Side-chain swaps in an antibody against copper resistance protein C

The target was copper resistance protein C from Xanthomonas campestris pv. juglandis: HPKLVVSSPVDNATVSAPATINLSFTEKLLPSLSGAELTMTKMPGMEMPPMKVAAKAAPSADGKSLIVTPDKPLSTGTYRLHWRVVSNDTHPVKGSISFSVK

The starting antibody Fv, numbered sequentially along each chain, was: VH: EVQLVESGGGLVQPGGSLRLSCAASGFTISSYEMNWVRQAPGKGLEWVGEIDDDDNDGTTHYAESVKGRFTISRDDSKNSLYLQMNSLKTEDTAVYYCARLVPNPRLREDPLERKDPWGQGTTVTVSS VL: DIVMTQTPLSLSVTPGQPASISCKSSQSSGFGNGSGYFNWVLQKPGQSPQRLIYEASNRDSGVPDRFSGSGSGTDFTLKISRVEAEDVGVYYCMQDIFTVTFGQGTKLEIK

The predicted pose of the binder on its target:
């Protein structure tokens, strides 16, 4: 089964607005069945229902990473990235990371 | 043979509770994402919620319409899935199905793992 | 929330004639071309639902080759090249990425 090795940003980090969100896995991923959905969960001074943030997910050149690129620069707030990946062993693995943009 | 059998449906008053069961045979339930789907009389299919496999920590997710009222659980020793329904409303009246969904069946070697079995359904009627 | 919109909602077809059902999602899935978790499901009268097509275009085991699926992004189509009496029922499009969403259903009848 694919396992998340490292993410950038790391889970629960506070960072400057990243140009990409990178997830590295132990195995090559199937591109058509692997991806992520980015949501915003908090704006400055306000909790909010999760709101989808436009972004594209694509595998890296070696196929072991999922690279998530927001369509627009991320504003200040708290975000959650939900990911789902499948390798050749056909068992989907799900997870999420959270991070804040200062 | 892969089989799912629901039970526990019945007539209940609004505000009441009911627990549905789904017995699985022919596969290990904790190895798969399991789902509850319902169908109100004369209406289409509506997803209720899911419980992930053990590799995904058995995490549950729910449709907004049932969040806070319904709880999905699983008993691995009985190979069974459950739906606890609390604070029932008349709009919860439906046939409830359990289902195993396999996202990419073409890559699986075992033919029994390629199928998306659904149970026969169990009827819940919420009425005063 | 993703909304799956089917057209038409009802079809009445002379046996031997083709049928076509459209499904549009309100949002692209964000996974490749959008086809990886897109499915077609049939519920025959008095039966539980059963999958016909997975990954937008692949027939499930035992599904006749008169059924074909196509599409990507937000637009998907199910075609039946020659409708037979056994094809009656309600057809649903479905996506199952993080949560499961169904279209409203298309009832197919023989006239």
């Amino acid at each position: 089964h694919p396992k998340l090795v490292v993410s950038s940003p790391v889970d629960n980090a506070t960072v400057s607005a990243p140009a990409t969100i990178n997830l590295s896995f132990t195995e090559k991923l199937l591109p058509s069945l692997s991806g992520a959905e980015l949501t915003m969960t908090k704006m400055p001074g306000m909790e909010m229902p999760p709101m989808k943030v436009a972004a594209k997910a694509a595998p890296s050149a070696d196929g072991k990473s999922l690279i998530v690129t927001p369509d627009k620069p991320l504003s200040t707030g708290t975000y959650r990235l939900h990911w789902r990946v499948v390798s050749n062993d056909t068992h989907p693995v799900k997870g999420s990371i959270s991070f804040s943009v200062k | 043979e892969v089989q799912l059998v629901e039970s526990g449906g019945g007539l209940v008053q609004p505000g009441g509770s009911l627990r549905l069961s789904c017995a699985a045979s022919g596969f290990t339930i904790s190895s798969y994402e399991m789902n509850w789907v319902r169908q109100a009389p004369g209406k289409g299919l509506e997803w209720v919620g899911e419980i992930d496999d053990d590799d995904n920590d058995g995490t549950t997710h729910y449709a907004e319409s049932v969040k806070g009222r319904f709880t999905i659980s699983r008993d691995d020793s009985k190979n069974s899935l459950y739906l606890q329904m609390n604070s029932l409303k008349t709009e919860d009246t439906a046939v409830y199905y359990c289902a195993r969904l396999v996202p990419n069946p073409r890559l699986r070697e075992d033919p029994l793992e390629r199928k998306d079995p659904w149970g026969q359904g169990t009827t819940v009627t919420v009425s005063s | 929330d993703i909304v799956m919109t089917q057209t038409p909602l009802s079809l009445s077809v002379t046996p031997g004639q083709p049928a076509s059902i459209s499904c549009k999602s309100s949002q692209s899935s964000g996974f490749g071309n959008g086809s990886g978790y897109f499915n077609w499901v049939l519920q025959k009268p008095g039966q539980s639902p059963q999958r016909l097509i997975y990954e937008a275009s692949n027939r499930d085991s035992g599904v006749p080759d008169r059924f074909s699926g196509s599409g990507s992004g937000t637009d998907f189509t199910l075609k039946i090249s020659r409708v037979e009496a056994e094809d009656v029922g309600v057809y649903y499009c479905m996506q199952d990425i993080f949560t499961v969403t169904f279209g409203q259903g298309t009832k197919l009848e023989i006239k």

All structures and changes in binding described here were computational predictions, and none was checked by experiment.

Trial 1, light-chain I97S, scored above the starting design and became the baseline. Both residues at this CDR-L3 position hydrogen-bonded to target Arg84 through their backbone, and light-chain Ser28 lost its bond to target Lys52. The contacts did not explain the gain, though a polar side chain may have suited the site better than a branched hydrophobic one.

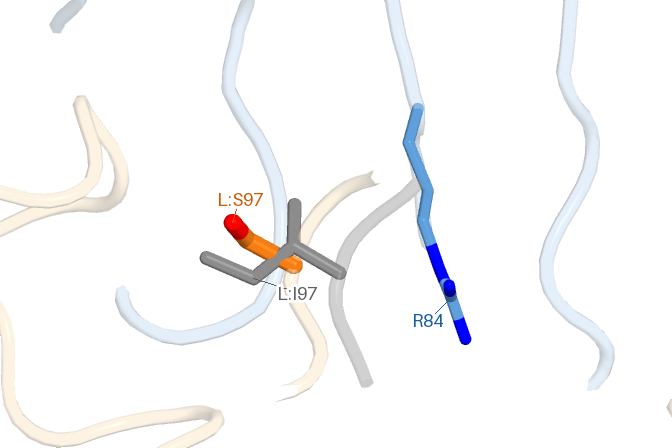
Light-chain I97S beside target Arg84, with the old side chain in gray, the new one in orange and the target in blue. Only one of the repeated predictions is pictured each time, with dashes for its possible hydrogen bonds; the text goes by what most predictions agree on, which may be fewer bonds.

Trial 2 combined heavy-chain P105E with light-chain D96H and scored above the baseline, so both were kept. In CDR-H3, Pro105 had rested against target Leu33, whereas Glu105 found no lasting partner. In CDR-L3, Asp96 had only grazed target Arg84, while His96 bonded to it through the backbone. Heavy-chain Leu107 gained packing against target Val86 and Pro92, which perhaps helped offset the lost salt bridge between heavy-chain Glu33 and Arg84. Neither swap could be credited alone.

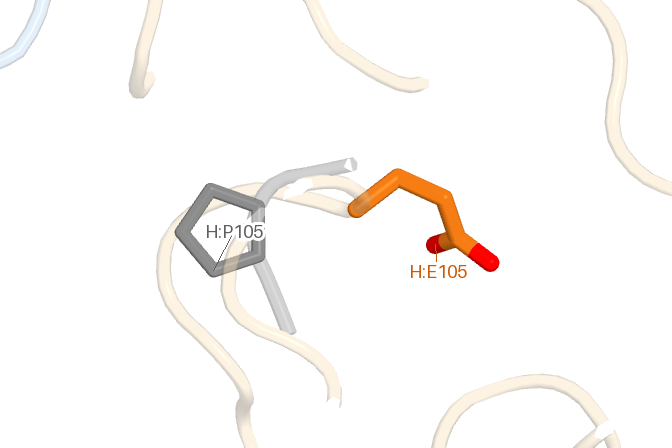
Heavy-chain P105E, with the old binder laid onto the new pose and no target residue near enough to draw.

In trial 3, heavy-chain N56M scored level with the baseline and was not kept. Asn56 in CDR-H2 had hydrogen-bonded to the backbone of target Pro92 and Lys94. Methionine gave up those bonds and lay against target Val93 and Lys94, apparently an even trade.

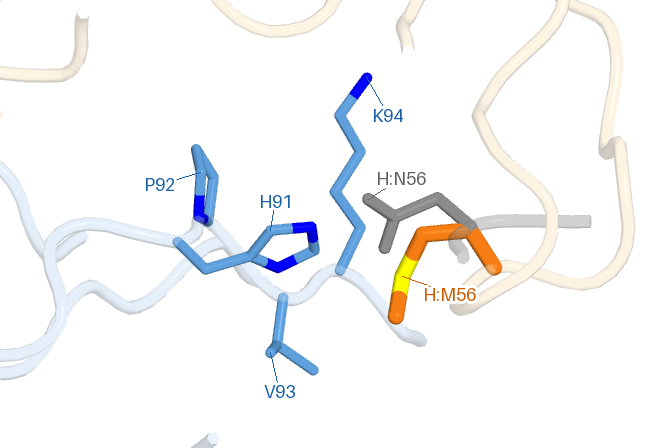
Heavy-chain N56M with target His91, Pro92, Val93 and Lys94.

Heavy-chain D53Y, in trial 4, tied with the baseline, which stayed in place. Asp53 in CDR-H2 had scarcely reached target His91, whereas tyrosine packed against His91 and Pro92 and bonded to the latter's backbone. Meanwhile heavy-chain Asp55 lost its hold on His91, and Asn56 its bond to Pro92, so the ring may simply have taken over its neighbours' work.

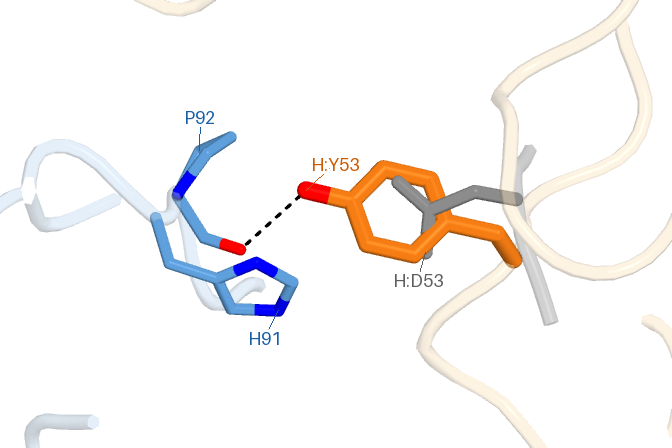
Heavy-chain D53Y beside target His91 and Pro92.

Trial 5, light-chain H96N/S97V, scored far below the baseline and was dropped. Val97 kept the backbone bond to target Arg84, but Asn96 lost the one histidine had made. Heavy-chain Leu107 also left target Val86 and Pro92, and the return of the heavy-chain Glu33 salt bridge to Arg84 did not compensate. Losing histidine, restoring a branched hydrophobic residue at 97, or both could have been responsible.

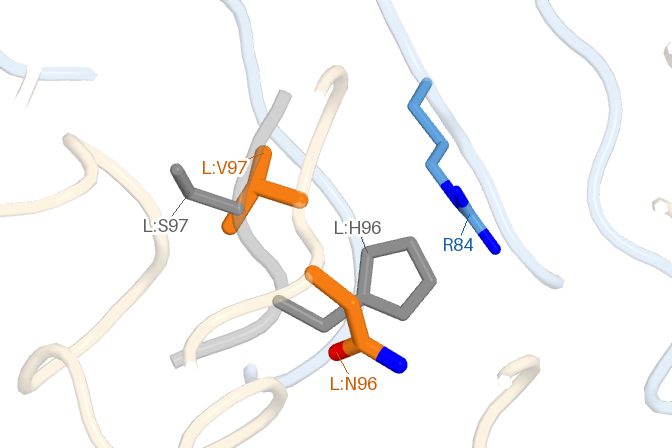
Light-chain H96N/S97V near target Arg84.

With heavy-chain D52Y and light-chain Y37M, trial 6 scored about the same as the baseline, and neither was retained. Tyr52 in CDR-H2 still touched target Lys94, but the salt bridges from Asp52 and heavy-chain Glu50 disappeared. Met37 in CDR-L1 stayed against target Leu33, without tyrosine's bond to that backbone or its contact with target Arg84. New bonds from the heavy-chain Glu105 backbone to target Thr90 may have balanced these losses.

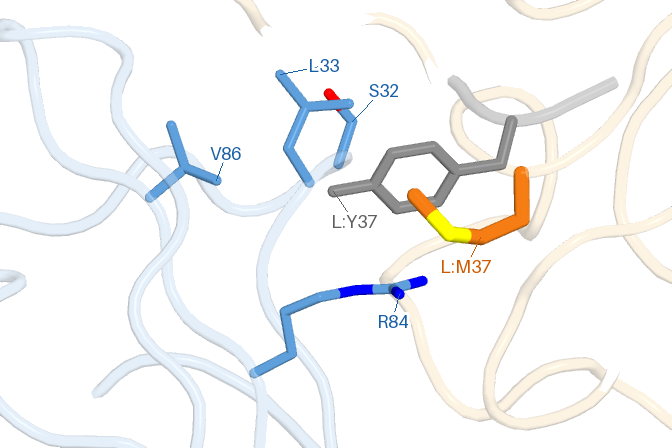
Light-chain Y37M among target Ser32, Leu33, Arg84 and Val86.

Heavy-chain N56I/R106H scored below the baseline in trial 7 and was discarded. Ile56 touched target Lys94 but had no amide with which to bond to the target backbone. In CDR-H3, His106 only brushed target Thr90, to which the Arg106 backbone had bonded. The pose also shifted, making the cost hard to assign.

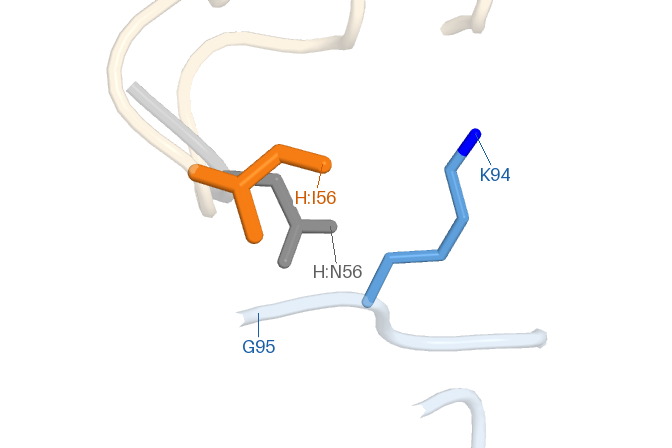
Heavy-chain N56I near target Lys94 and Gly95, with the old binder overlaid on the new pose.

Trial 8, heavy-chain L112E, scored on a par with the baseline and was set aside. Neither residue at this CDR-H3 position made steady contact with the target, which probably explained why the added charge mattered little.

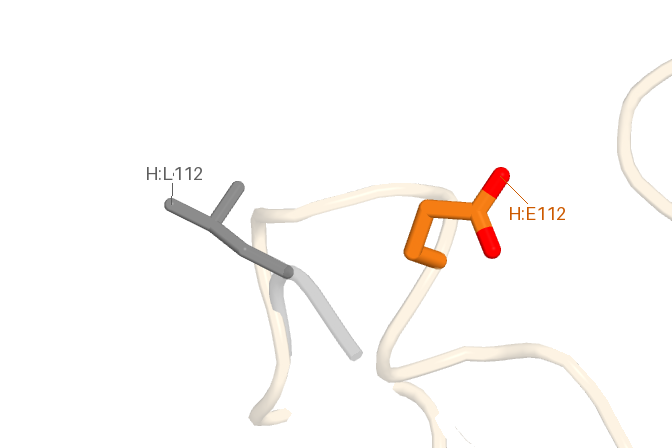
Heavy-chain L112E, with the old binder placed on the new pose and no target residue within drawing range.

Trial 9 paired heavy-chain D52E with light-chain G34F and matched the baseline, leaving it unchanged. The longer acid preserved both the packing and the salt bridge with target Lys94, as expected of a conservative swap. Position 34 in CDR-L1 had no stable target contact as either glycine or phenylalanine.

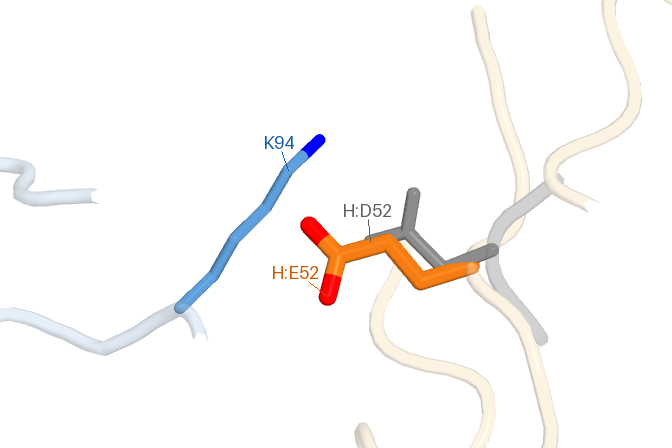
Heavy-chain D52E beside target Lys94.

In trial 10, heavy-chain R108Y/L112R scored even with the baseline and was not carried forward. Arg108 in CDR-H3 had lacked a steady partner, while Tyr108 made backbone bonds to target Thr90 and lay against His91 and Pro92. Position 112 remained out of contact. The extra contacts brought no predicted gain in binding, for no evident reason.

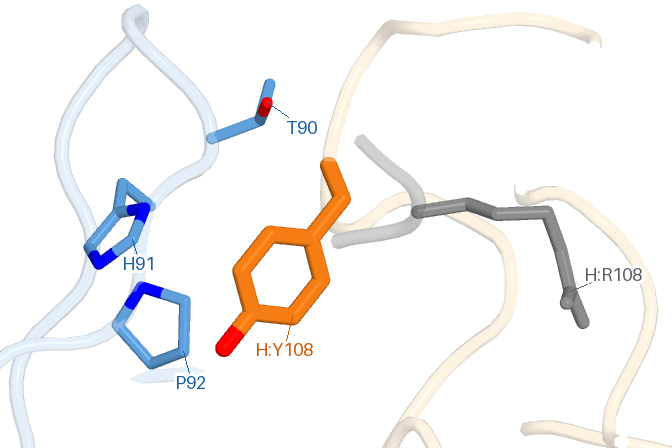
Heavy-chain R108Y with target Thr90, His91 and Pro92.

Light-chain Y37F/F98E, in trial 11, scored far below the baseline and was rejected. The complex could not be modelled reliably, so only the old contacts offered clues. Tyr37 had bonded to the target Leu33 backbone, and Phe98 in CDR-L3 had covered the target strands at Gly35 to Glu37 and His82 to Arg84. Replacing that ring with an acid near Glu37 was plausibly costly, although the loss of the tyrosine hydroxyl was not tested alone.

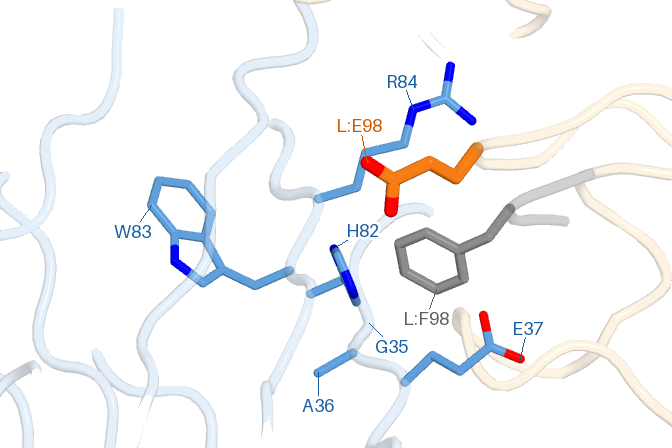
Light-chain F98E with target Gly35, Ala36, Glu37, His82, Trp83 and Arg84.

Trial 12, light-chain G32F, scored below the baseline and was not kept. Gly32 in CDR-L1 had lightly touched target Pro31, Ser32 and Ser34. The new ring reached target Gly35 and Arg84, but light-chain Phe31 lost its packing against target Leu33, Ser34 and Arg84. The adjacent rings seemed to compete for one surface.

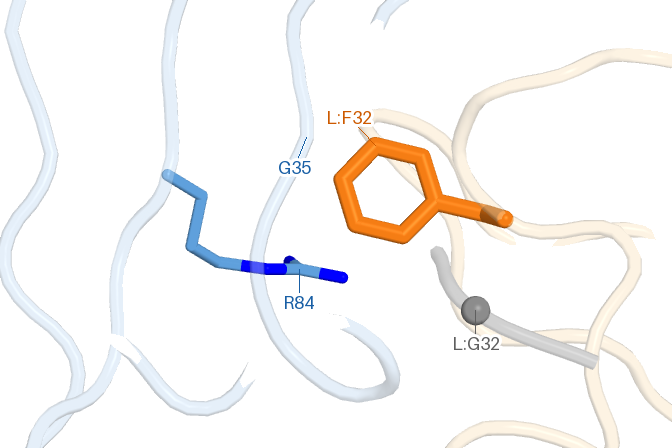
Light-chain G32F near target Gly35 and Arg84, with the old binder superimposed on the new pose.

Heavy-chain N56V with light-chain F31M scored below the baseline in trial 13, and both were dropped. Val56 still touched target Lys94 but lost asparagine's hydrogen bonds. In a shifted pose, Met31 left target Leu33, Gly35 and Arg84 for a patch including Leu29, Pro31, Ala57 and Leu66. Heavy-chain Glu50 also lost its salt bridge to Lys94. Either swap might have unsettled the original fit.

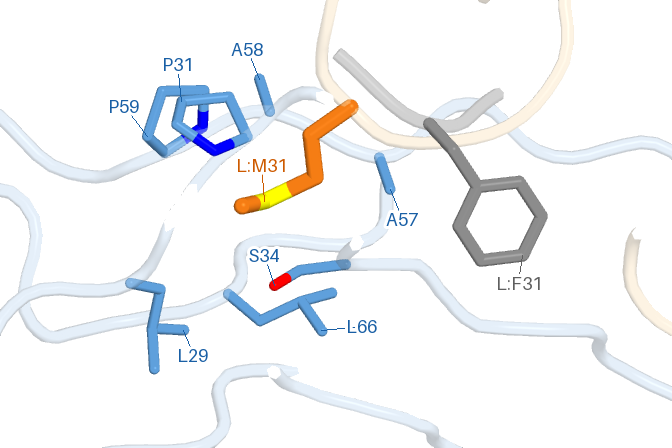
Light-chain F31M near target Leu29, Pro31, Ser34, Ala57 to Pro59 and Leu66, with the old binder laid onto the new pose.

Trial 14, light-chain Q27W/S97E, scored slightly above the baseline and replaced it. Gln27 in CDR-L1 had hydrogen-bonded to target Lys52, whereas tryptophan spread across Lys52, Val53 and Ala54. Glu97 kept the backbone bond to target Arg84, with no salt bridge seen. Heavy-chain Arg106 and light-chain Glu55 both gained bonds to target Ser32. The broader packing may have helped, but the swaps were not separated.

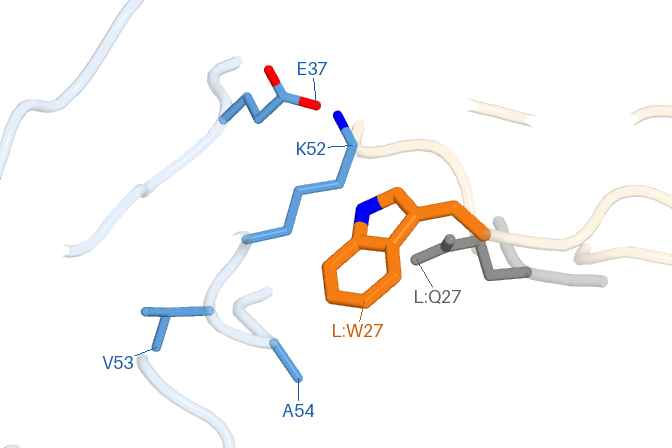
Light-chain Q27W with target Glu37, Lys52, Val53 and Ala54.

In trial 15, light-chain H96D/E97I scored far below the new baseline and was discarded. With these starting residues restored, Ile97 retained its backbone bond to target Arg84, while Asp96 made only glancing contact. As in trial 5, losing histidine coincided with placing a branched hydrophobic residue next door, suggesting that one or both positions mattered greatly.

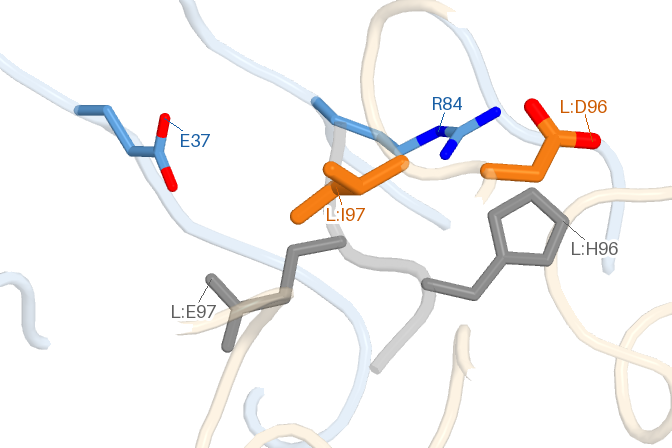
Light-chain H96D/E97I beside target Glu37 and Arg84.

The best design overall came from trial 14 and carried heavy-chain P105E with light-chain Q27W/D96H/I97E. It scored far above the start, and its interface was predicted with moderate confidence. Its sequence was: VH: EVQLVESGGGLVQPGGSLRLSCAASGFTISSYEMNWVRQAPGKGLEWVGEIDDDDNDGTTHYAESVKGRFTISRDDSKNSLYLQMNSLKTEDTAVYYCARLVPNERLREDPLERKDPWGQGTTVTVSS VL: DIVMTQTPLSLSVTPGQPASISCKSSWSSGFGNGSGYFNWVLQKPGQSPQRLIYEASNRDSGVPDRFSGSGSGTDFTLKISRVEAEDVGVYYCMQHEFTVTFGQGTKLEIK

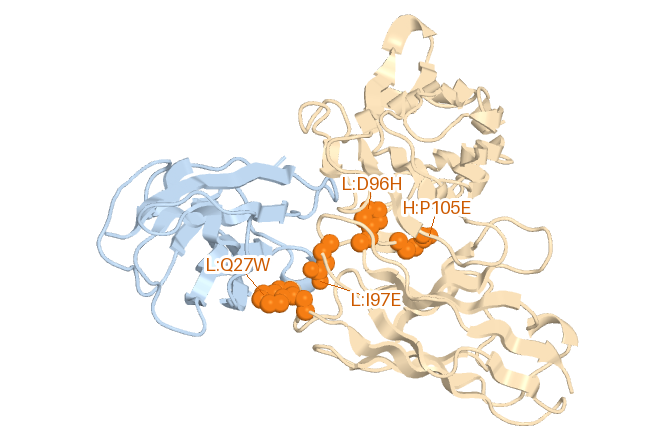
The whole final complex, with the target in pale blue, the binder in pale orange and side chains that differ from the start as orange spheres.

Taken together, the predictions favored a light chain gathered around target Arg84. His96 and a polar residue at 97, serine or glutamate, supplied backbone bonds, while the aromatic Phe31 and Phe98 covered the surrounding surface. Light-chain Tyr37 met target Leu33, though methionine was tolerated in one pair, and a broad ring at light-chain 27 suited the target's Lys52 loop. On the heavy chain, the favored design placed Leu107 against target Val86, Thr90 and Pro92, and acids at 33, 50 and 52 around target Lys94, although the acid at 52 appeared replaceable. Heavy-chain 56 accepted asparagine or flexible methionine.

The predictions disfavored a bulky ring at light-chain 32. They also disfavored, on the evidence of paired swaps only, replacing light-chain His96 while putting valine or isoleucine at 97, removing the ring at light-chain 31 or 98, and placing a beta-branched residue at heavy-chain 56. Extra tyrosines against target His91 and Pro92 offered no predicted advantage.